# Nanobody mutants against a DUF1330 domain-containing protein

The target was a DUF1330 domain-containing protein from Rhodospirillales.

Target sequence: MAAYVIYNLTELVDEKAMGDYVQKFNAMFGKYDGKVLAIAPDFDVLEGDWNAERVVIIEFADMHALKRWHDADEYHPLIKLRQSAARGDMIALTGLG

Starting nanobody, numbered sequentially like the target: QVQLQESGGGLVQPGGSLRLSCSASGSDFRIFTMGWYRQALGKQRELVANISPRGRTKYIDSVKGRFTISRDNAKNMVYLQMNSLKPEDTAVYFCNAIGLGKTPSEGLQDYWGQGTQVTVSS

The two are predicted to dock like this:
């Protein structure tokens, strides 16, 4: 069953630090077999109050693959860098396929 | 590529007002946090105000209540309304566009205008 990360970036605090994060993320992410499906700074709010500046959606083959990435020792420092650069919430969920 | 051009600077008396404009040319203006920075003679460039793609604003304390940043995404314009100007506001004001690209391979994009002089003199 495919698994998904949804990252809801609510406030970008430090654009240069976020740029550094993105560069480092791109350098390491290829070995985790994830697929970035959406990077959405320009989205439409159809209903309700959606408090985000950017939404990111990443697909993995399953939840084990997703957690192998998120829990990786090499990713841990990048989590800290990302959180220093932005406020947001990240969830993981299992898809139907 | 984004090209930025400022206008609206000039000489004004203390207590006066000016409105700075920044015209952005190029694609995807809507993805950028737009900002105004200033640099007084002999000082480092400092943030004055910025406005996110979705309209979230930030101001330094010394300009809160006096300056207002706004954007018009349809016209690719950002504005800085400056009221109750003080001699301490004298500086070259720069327009900035900073943002992340729409694809994973794009990195941070950071563009600057040439600057416009604001002089507040008694």

All structures and binding effects reported here were predicted, and none were measured.

## 1. L100M

The starting nanobody was the first template, the best design so far. Its Leu100, in CDR3, packed against the target's helical Met18 and Val22, and its backbone hydrogen-bonded to target Arg54. Computed against the template, L100M was negative for binding. No reliable binding pose emerged; flexible methionine may have fitted this nonpolar patch less well than branched leucine.

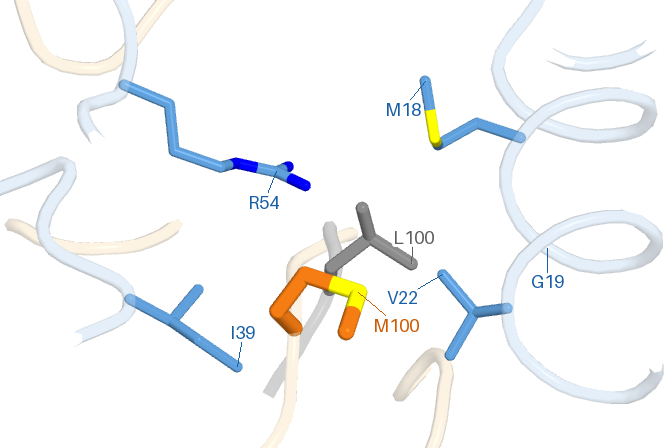
L100M near target Met18, Val22 and Arg54, with the old side chain gray, the new one orange and target residues blue. Here and below, any dashes link polar atoms that lie close in one sampled model; some don't hold up in repeat predictions, and the text doesn't count them.

## 2. R30Y, P53R and K102R

Arg30 (CDR1) formed a salt bridge with target Asp42, while Pro53 (CDR2) and Lys102 (CDR3) only grazed target Glu53 and Ile39, respectively. The triple mutant was predicted to bind more strongly and became the template.

All three new residues engaged the target's Pro41–Asp42 loop. Tyr30 packed on and hydrogen-bonded to Asp42, and both arginines formed salt bridges with it. Arg53 also hydrogen-bonded to the Pro41 and Glu53 backbones, and Arg102 packed on Pro41. This network plausibly outweighed contacts lost by binder Ser52 and Arg54, although no single swap could be credited.

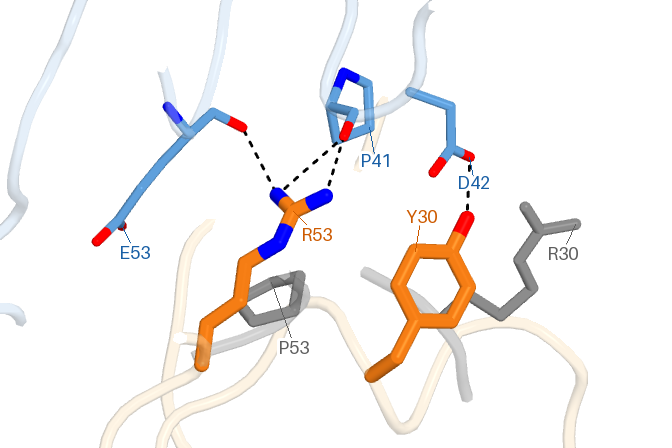
P53R and R30Y beside target Pro41, Asp42 and Glu53.

## 3. R54N

The binder's Arg54, in CDR2, hydrogen-bonded to Asn51 in a target loop. The R54N variant was predicted to bind much less tightly than the template and could not be placed with confidence. Asparagine probably lacked the reach or charge to replace arginine.

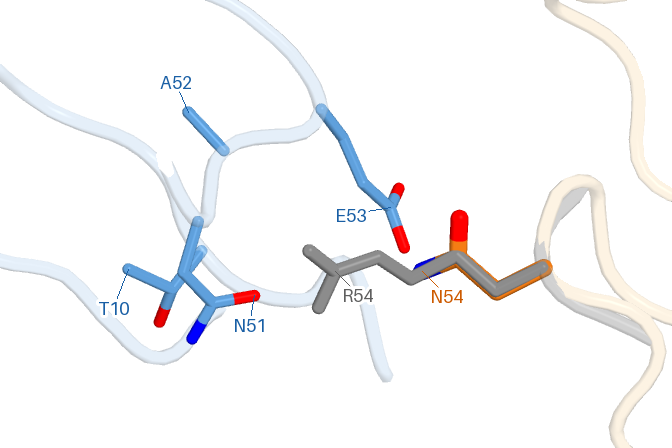
R54N laid onto the template's pose, near target Asn51, Ala52 and Glu53.

## 4. P104G

Pro104, in CDR3, rested on the target's strand residue Ile39, and its backbone hydrogen-bonded to Asn26. Computed against the template, P104G was strongly negative for binding. The pose became uncertain, perhaps because glycine offered no packing surface and loosened the loop.

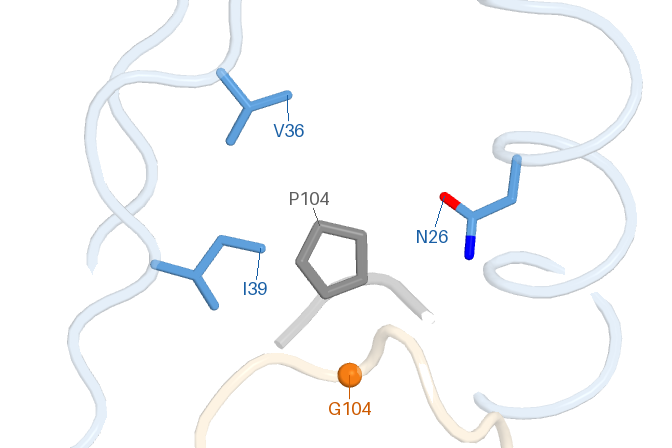
P104G near target Asn26, Val36 and Ile39.

## 5. I31G

Ile31, in CDR1, packed against target Pro41. Relative to the template, predicted binding of I31G was weaker. Glycine made no lasting contact, and target Asp42 lost its hydrogen bond with Tyr30 and its salt bridge with Arg53, suggesting that isoleucine had steadied its neighbours.

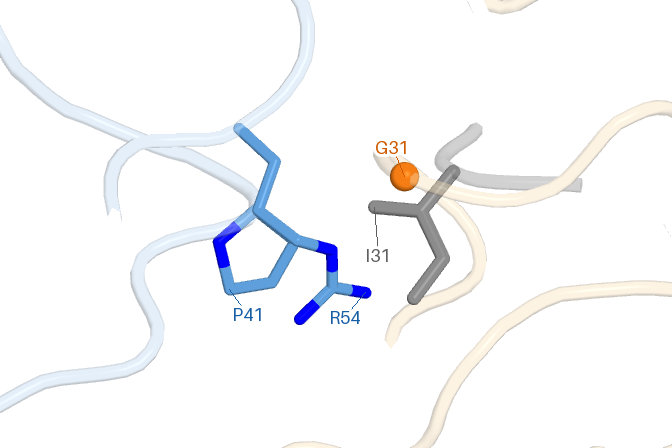
I31G near target Pro41 and Arg54.

## 6. I98A

Ile98, in CDR3, lay against the target's helical Glu15 and Lys16. The I98A complex was modelled as less tightly bound than the template's. Alanine scarcely reached Glu15, and binder Leu108 lost its packing on Lys16. The aliphatic stems of these charged residues apparently favoured a larger nonpolar partner.

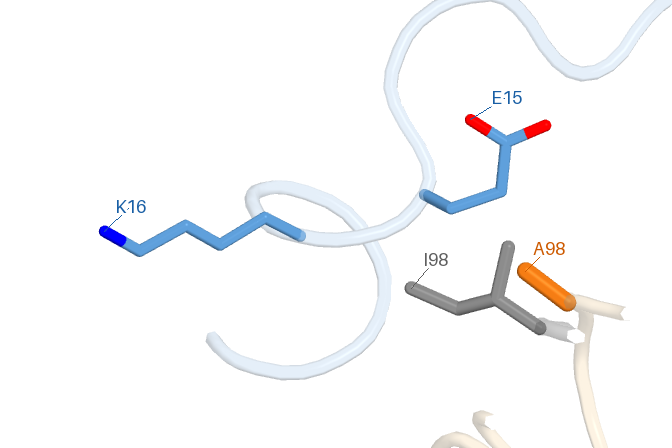
I98A beside target Glu15 and Lys16.

## 7. L108N

Leu108, in CDR3, covered Glu15, Lys16 and Gly19 on the same target helix. The computed effect of L108N was strongly negative for binding, and the template was kept. No dependable pose was found; a polar amide was presumably a poor substitute for leucine's hydrophobic surface.

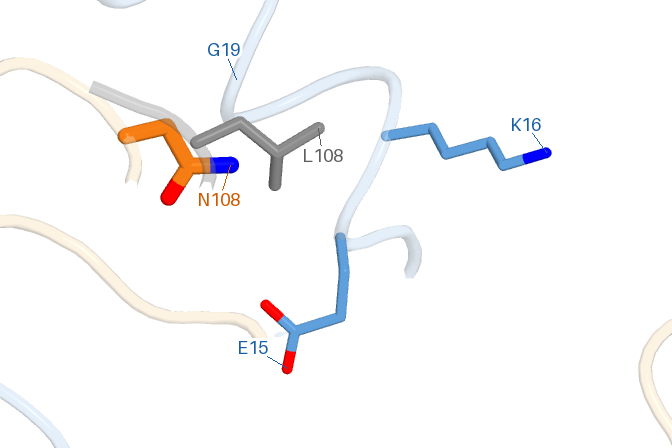
L108N near target Glu15, Lys16 and Gly19.

## 8. R53P

Binder Arg53 bonded to the target's Pro41 and Glu53 backbones and to the Asp42 carboxylate. R53P, restoring the original residue, was predicted to bind more weakly than the template. Proline, which cannot donate hydrogen bonds, held no stable contact, and Arg102 left Pro41. New hydrogen bonds from binder Ser52 and Arg54 apparently did not compensate, supporting a contribution from Arg53 to mutant 2.

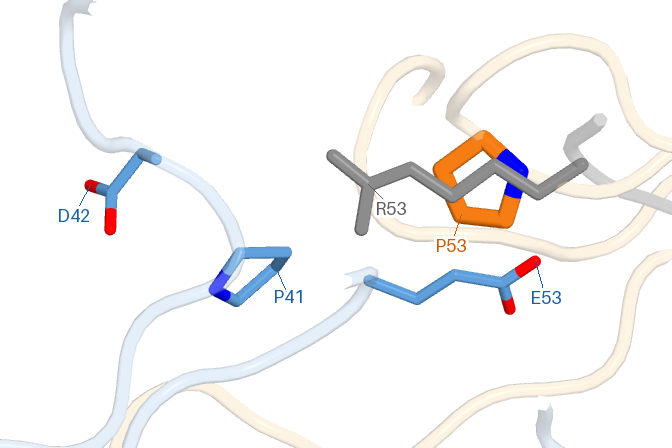
R53P beside target Pro41, Asp42 and Glu53.

## 9. R54Y

R54Y placed an aromatic ring where binder Arg54 hydrogen-bonded to target Asn51. The variant was predicted to bind far less tightly than the template, with no trustworthy pose. Together with R54N, this suggested that neither bulk nor hydrogen bonding alone replaced a long, flexible cation.

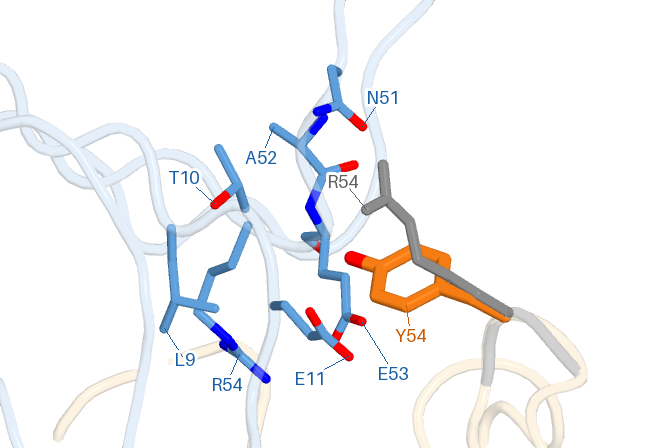
R54Y laid onto the template's pose, near target Glu11, Asn51 and Glu53.

## 10. I31V, R54G and R56K

Binder Ile31 touched target Pro41, binder Arg54 bonded to Asn51, and Arg56 (CDR2) packed and formed a salt bridge with Glu11 on a target strand. Computed against the template, the three swaps were strongly negative for binding. The pose was unresolved. Earlier results made R54G the likeliest cause, but it was not isolated.

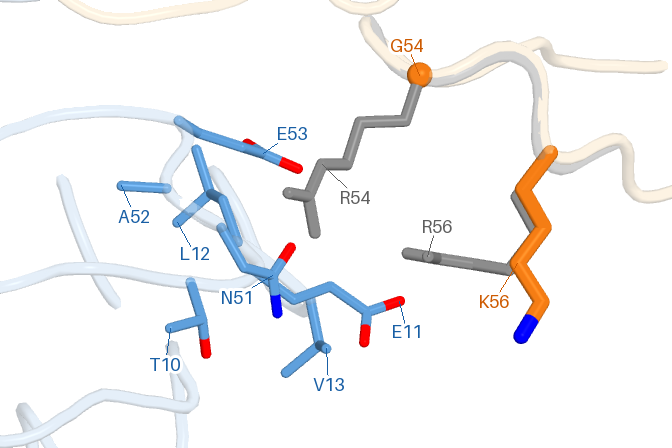
R56K and R54G laid onto the template's pose, near target Glu11, Asn51 and Glu53.

## 11. S52K

Ser52, in CDR2, had no persistent target contact in the template. Predicted binding of S52K was stronger, and it became the template. Lysine hydrogen-bonded to the target's Leu12 and Val13 backbones and formed a salt bridge with Glu15. Its long, charged side chain probably bridged a gap that serine could not, even though binder Arg56 now sat near the like-charged target Arg87.

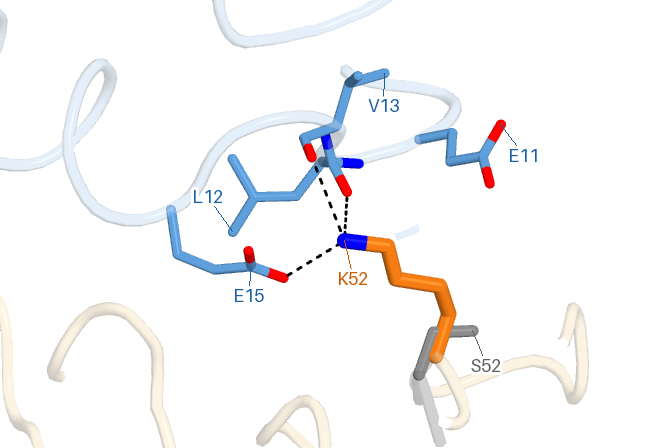
S52K beside target Leu12, Val13 and Glu15.

## 12. P104W

Pro104 still touched target Ile39 and bonded through its backbone to Asn26. The P104W complex was predicted to be tighter and took over as the template. Tryptophan packed against the target's Met18, Val22, Ile39, Arg54 and Val56, spanning helix and strands. Covering this largely hydrophobic surface probably outweighed the loss of the Asn26 bond and the salt bridge between Arg53 and target Asp42.

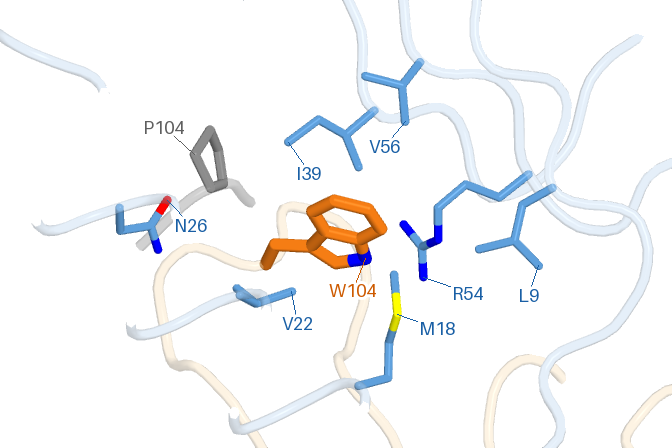
P104W among target Met18, Val22, Ile39, Arg54 and Val56.

## 13. L108W

Leu108 now packed on target Glu15 and Lys16. Computed against the template, L108W was strongly negative for binding. Tryptophan contacted Glu15, Met18 and Gly19, but the nanobody shifted, and despite some new packing it lost hydrogen bonds to target Val13 and Asn51. The ring was probably too bulky here.

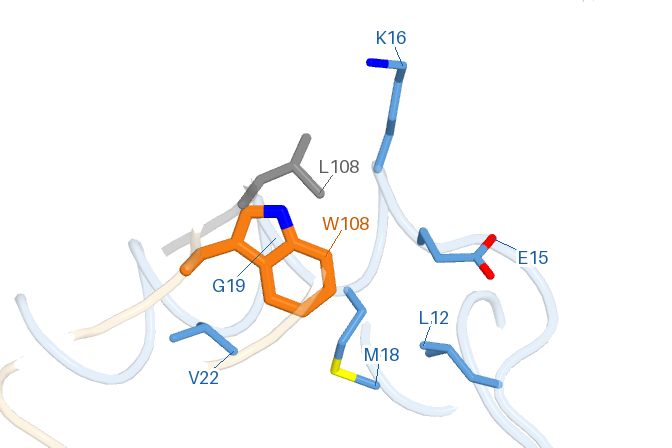
L108W near target Glu15, Lys16, Met18 and Gly19.

## 14. R56K

Binder Arg56 formed a salt bridge with target Glu11. Predicted binding of R56K alone was about equivalent to that of the template, which was retained. Lysine kept the bridge, so either cation seemed adequate, and this swap was unlikely to explain mutant 10.

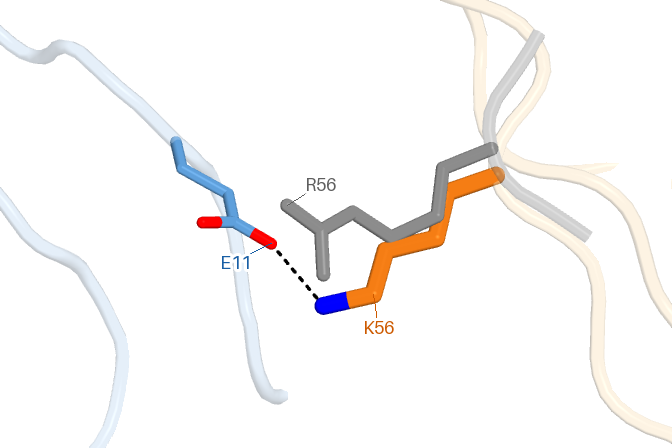
R56K beside target Glu11.

## 15. T33E, I98L and T103S

Thr33 (CDR1) packed on and hydrogen-bonded to target Glu15, Ile98 packed on Glu15 and Lys16, and Thr103 (CDR3) brushed target Arg54. This variant was predicted to bind about as tightly as the template and was not adopted.

Leu98 preserved the packing, Ser103 made no steady contact, and Glu33 brought a like charge close to Glu15. Lys52 lost its bond to target Leu12, while Arg53 regained its bridge to Asp42. Opposing effects may have cancelled.

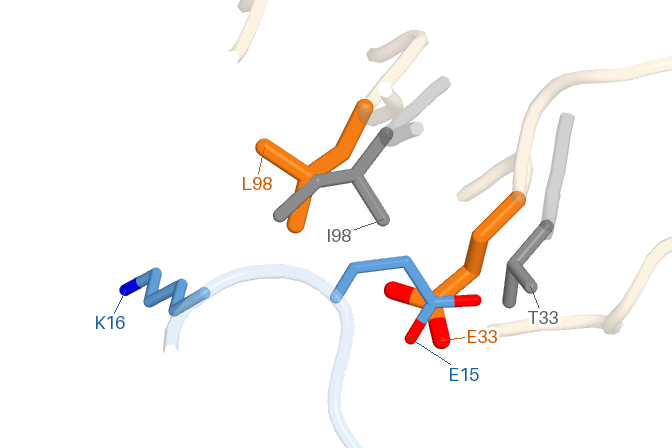
I98L and T33E beside target Glu15 and Lys16.

## 16. Y30R, T103S and W104P

Tyr30 engaged target Asp42, Thr103 lightly touched target Arg54, and Trp104 covered the hydrophobic patch. Computed against the template, the combination was negative for binding. Arg30 formed a salt bridge with Asp42, Ser103 stayed free, and Pro104 reached only Ile39 and Asn26. Given mutant 12, losing tryptophan was the likeliest cause.

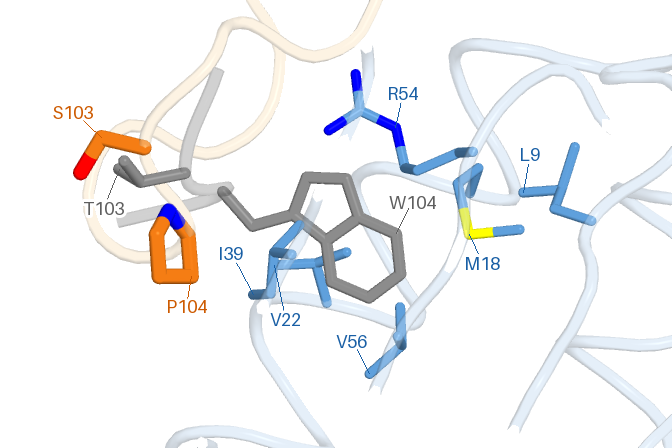
W104P and T103S near target Met18, Val22, Ile39 and Arg54.

## 17. R53Q

Binder Arg53 hydrogen-bonded to the target's Pro41 and Glu53 backbones and packed on Glu53. Relative to the template, predicted binding of R53Q was weaker. Glutamine kept both bonds but not the packing, and Lys52 lost its bond to target Val13. Positive charge may also have mattered in this acidic neighbourhood.

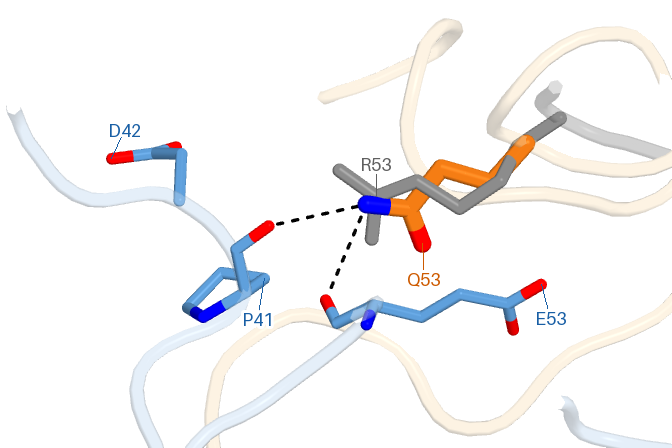
R53Q beside target Pro41, Asp42 and Glu53.

## 18. K52H

Lys52 bonded to the target's Leu12 and Val13 backbones and paired with Glu15. The K52H variant was predicted to bind less tightly than the template. Histidine only skimmed Leu12 and Glu15, presumably because it is shorter and mostly uncharged.

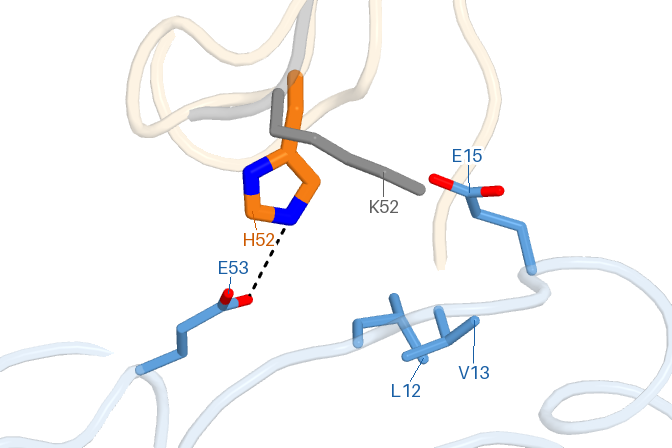
K52H near target Leu12, Val13 and Glu15.

## The resulting design

Mutant 12 was the best overall, carrying R30Y, S52K, P53R, K102R and P104W. It was predicted to bind far better than the starting nanobody, with moderate confidence in its modelled interface.

Final sequence: QVQLQESGGGLVQPGGSLRLSCSASGSDFYIFTMGWYRQALGKQRELVANIKRRGRTKYIDSVKGRFTISRDNAKNMVYLQMNSLKPEDTAVYFCNAIGLGRTWSEGLQDYWGQGTQVTVSS

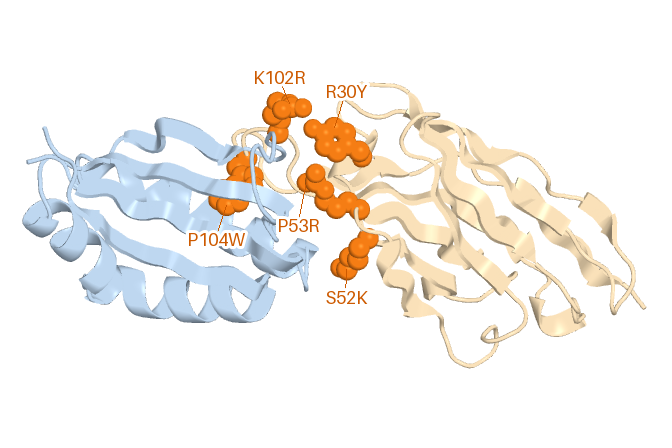
The final complex, with the target pale blue, the binder pale orange and side chains differing from the start as orange spheres.

The predictions favoured long cations in CDR2, facing the target's acidic residues and exposed backbone: lysine at binder position 52, arginine at 53 and 54, and either at 56. Tyr30 and Arg102 helped surround target Asp42, although neither was tested alone.

They also favoured hydrophobic side chains sized to each site: tryptophan at 104 and leucine at 100 over the target's Met18–Val22 patch, isoleucine at 31 against Pro41, and isoleucine (or perhaps leucine) at 98 with leucine at 108 against Glu15 and Lys16. The changes to avoid were replacing binder Arg54, removing the charge at 52 or 53, shrinking residues 31, 98 or 104, introducing methionine at 100, and making residue 108 polar or bulky.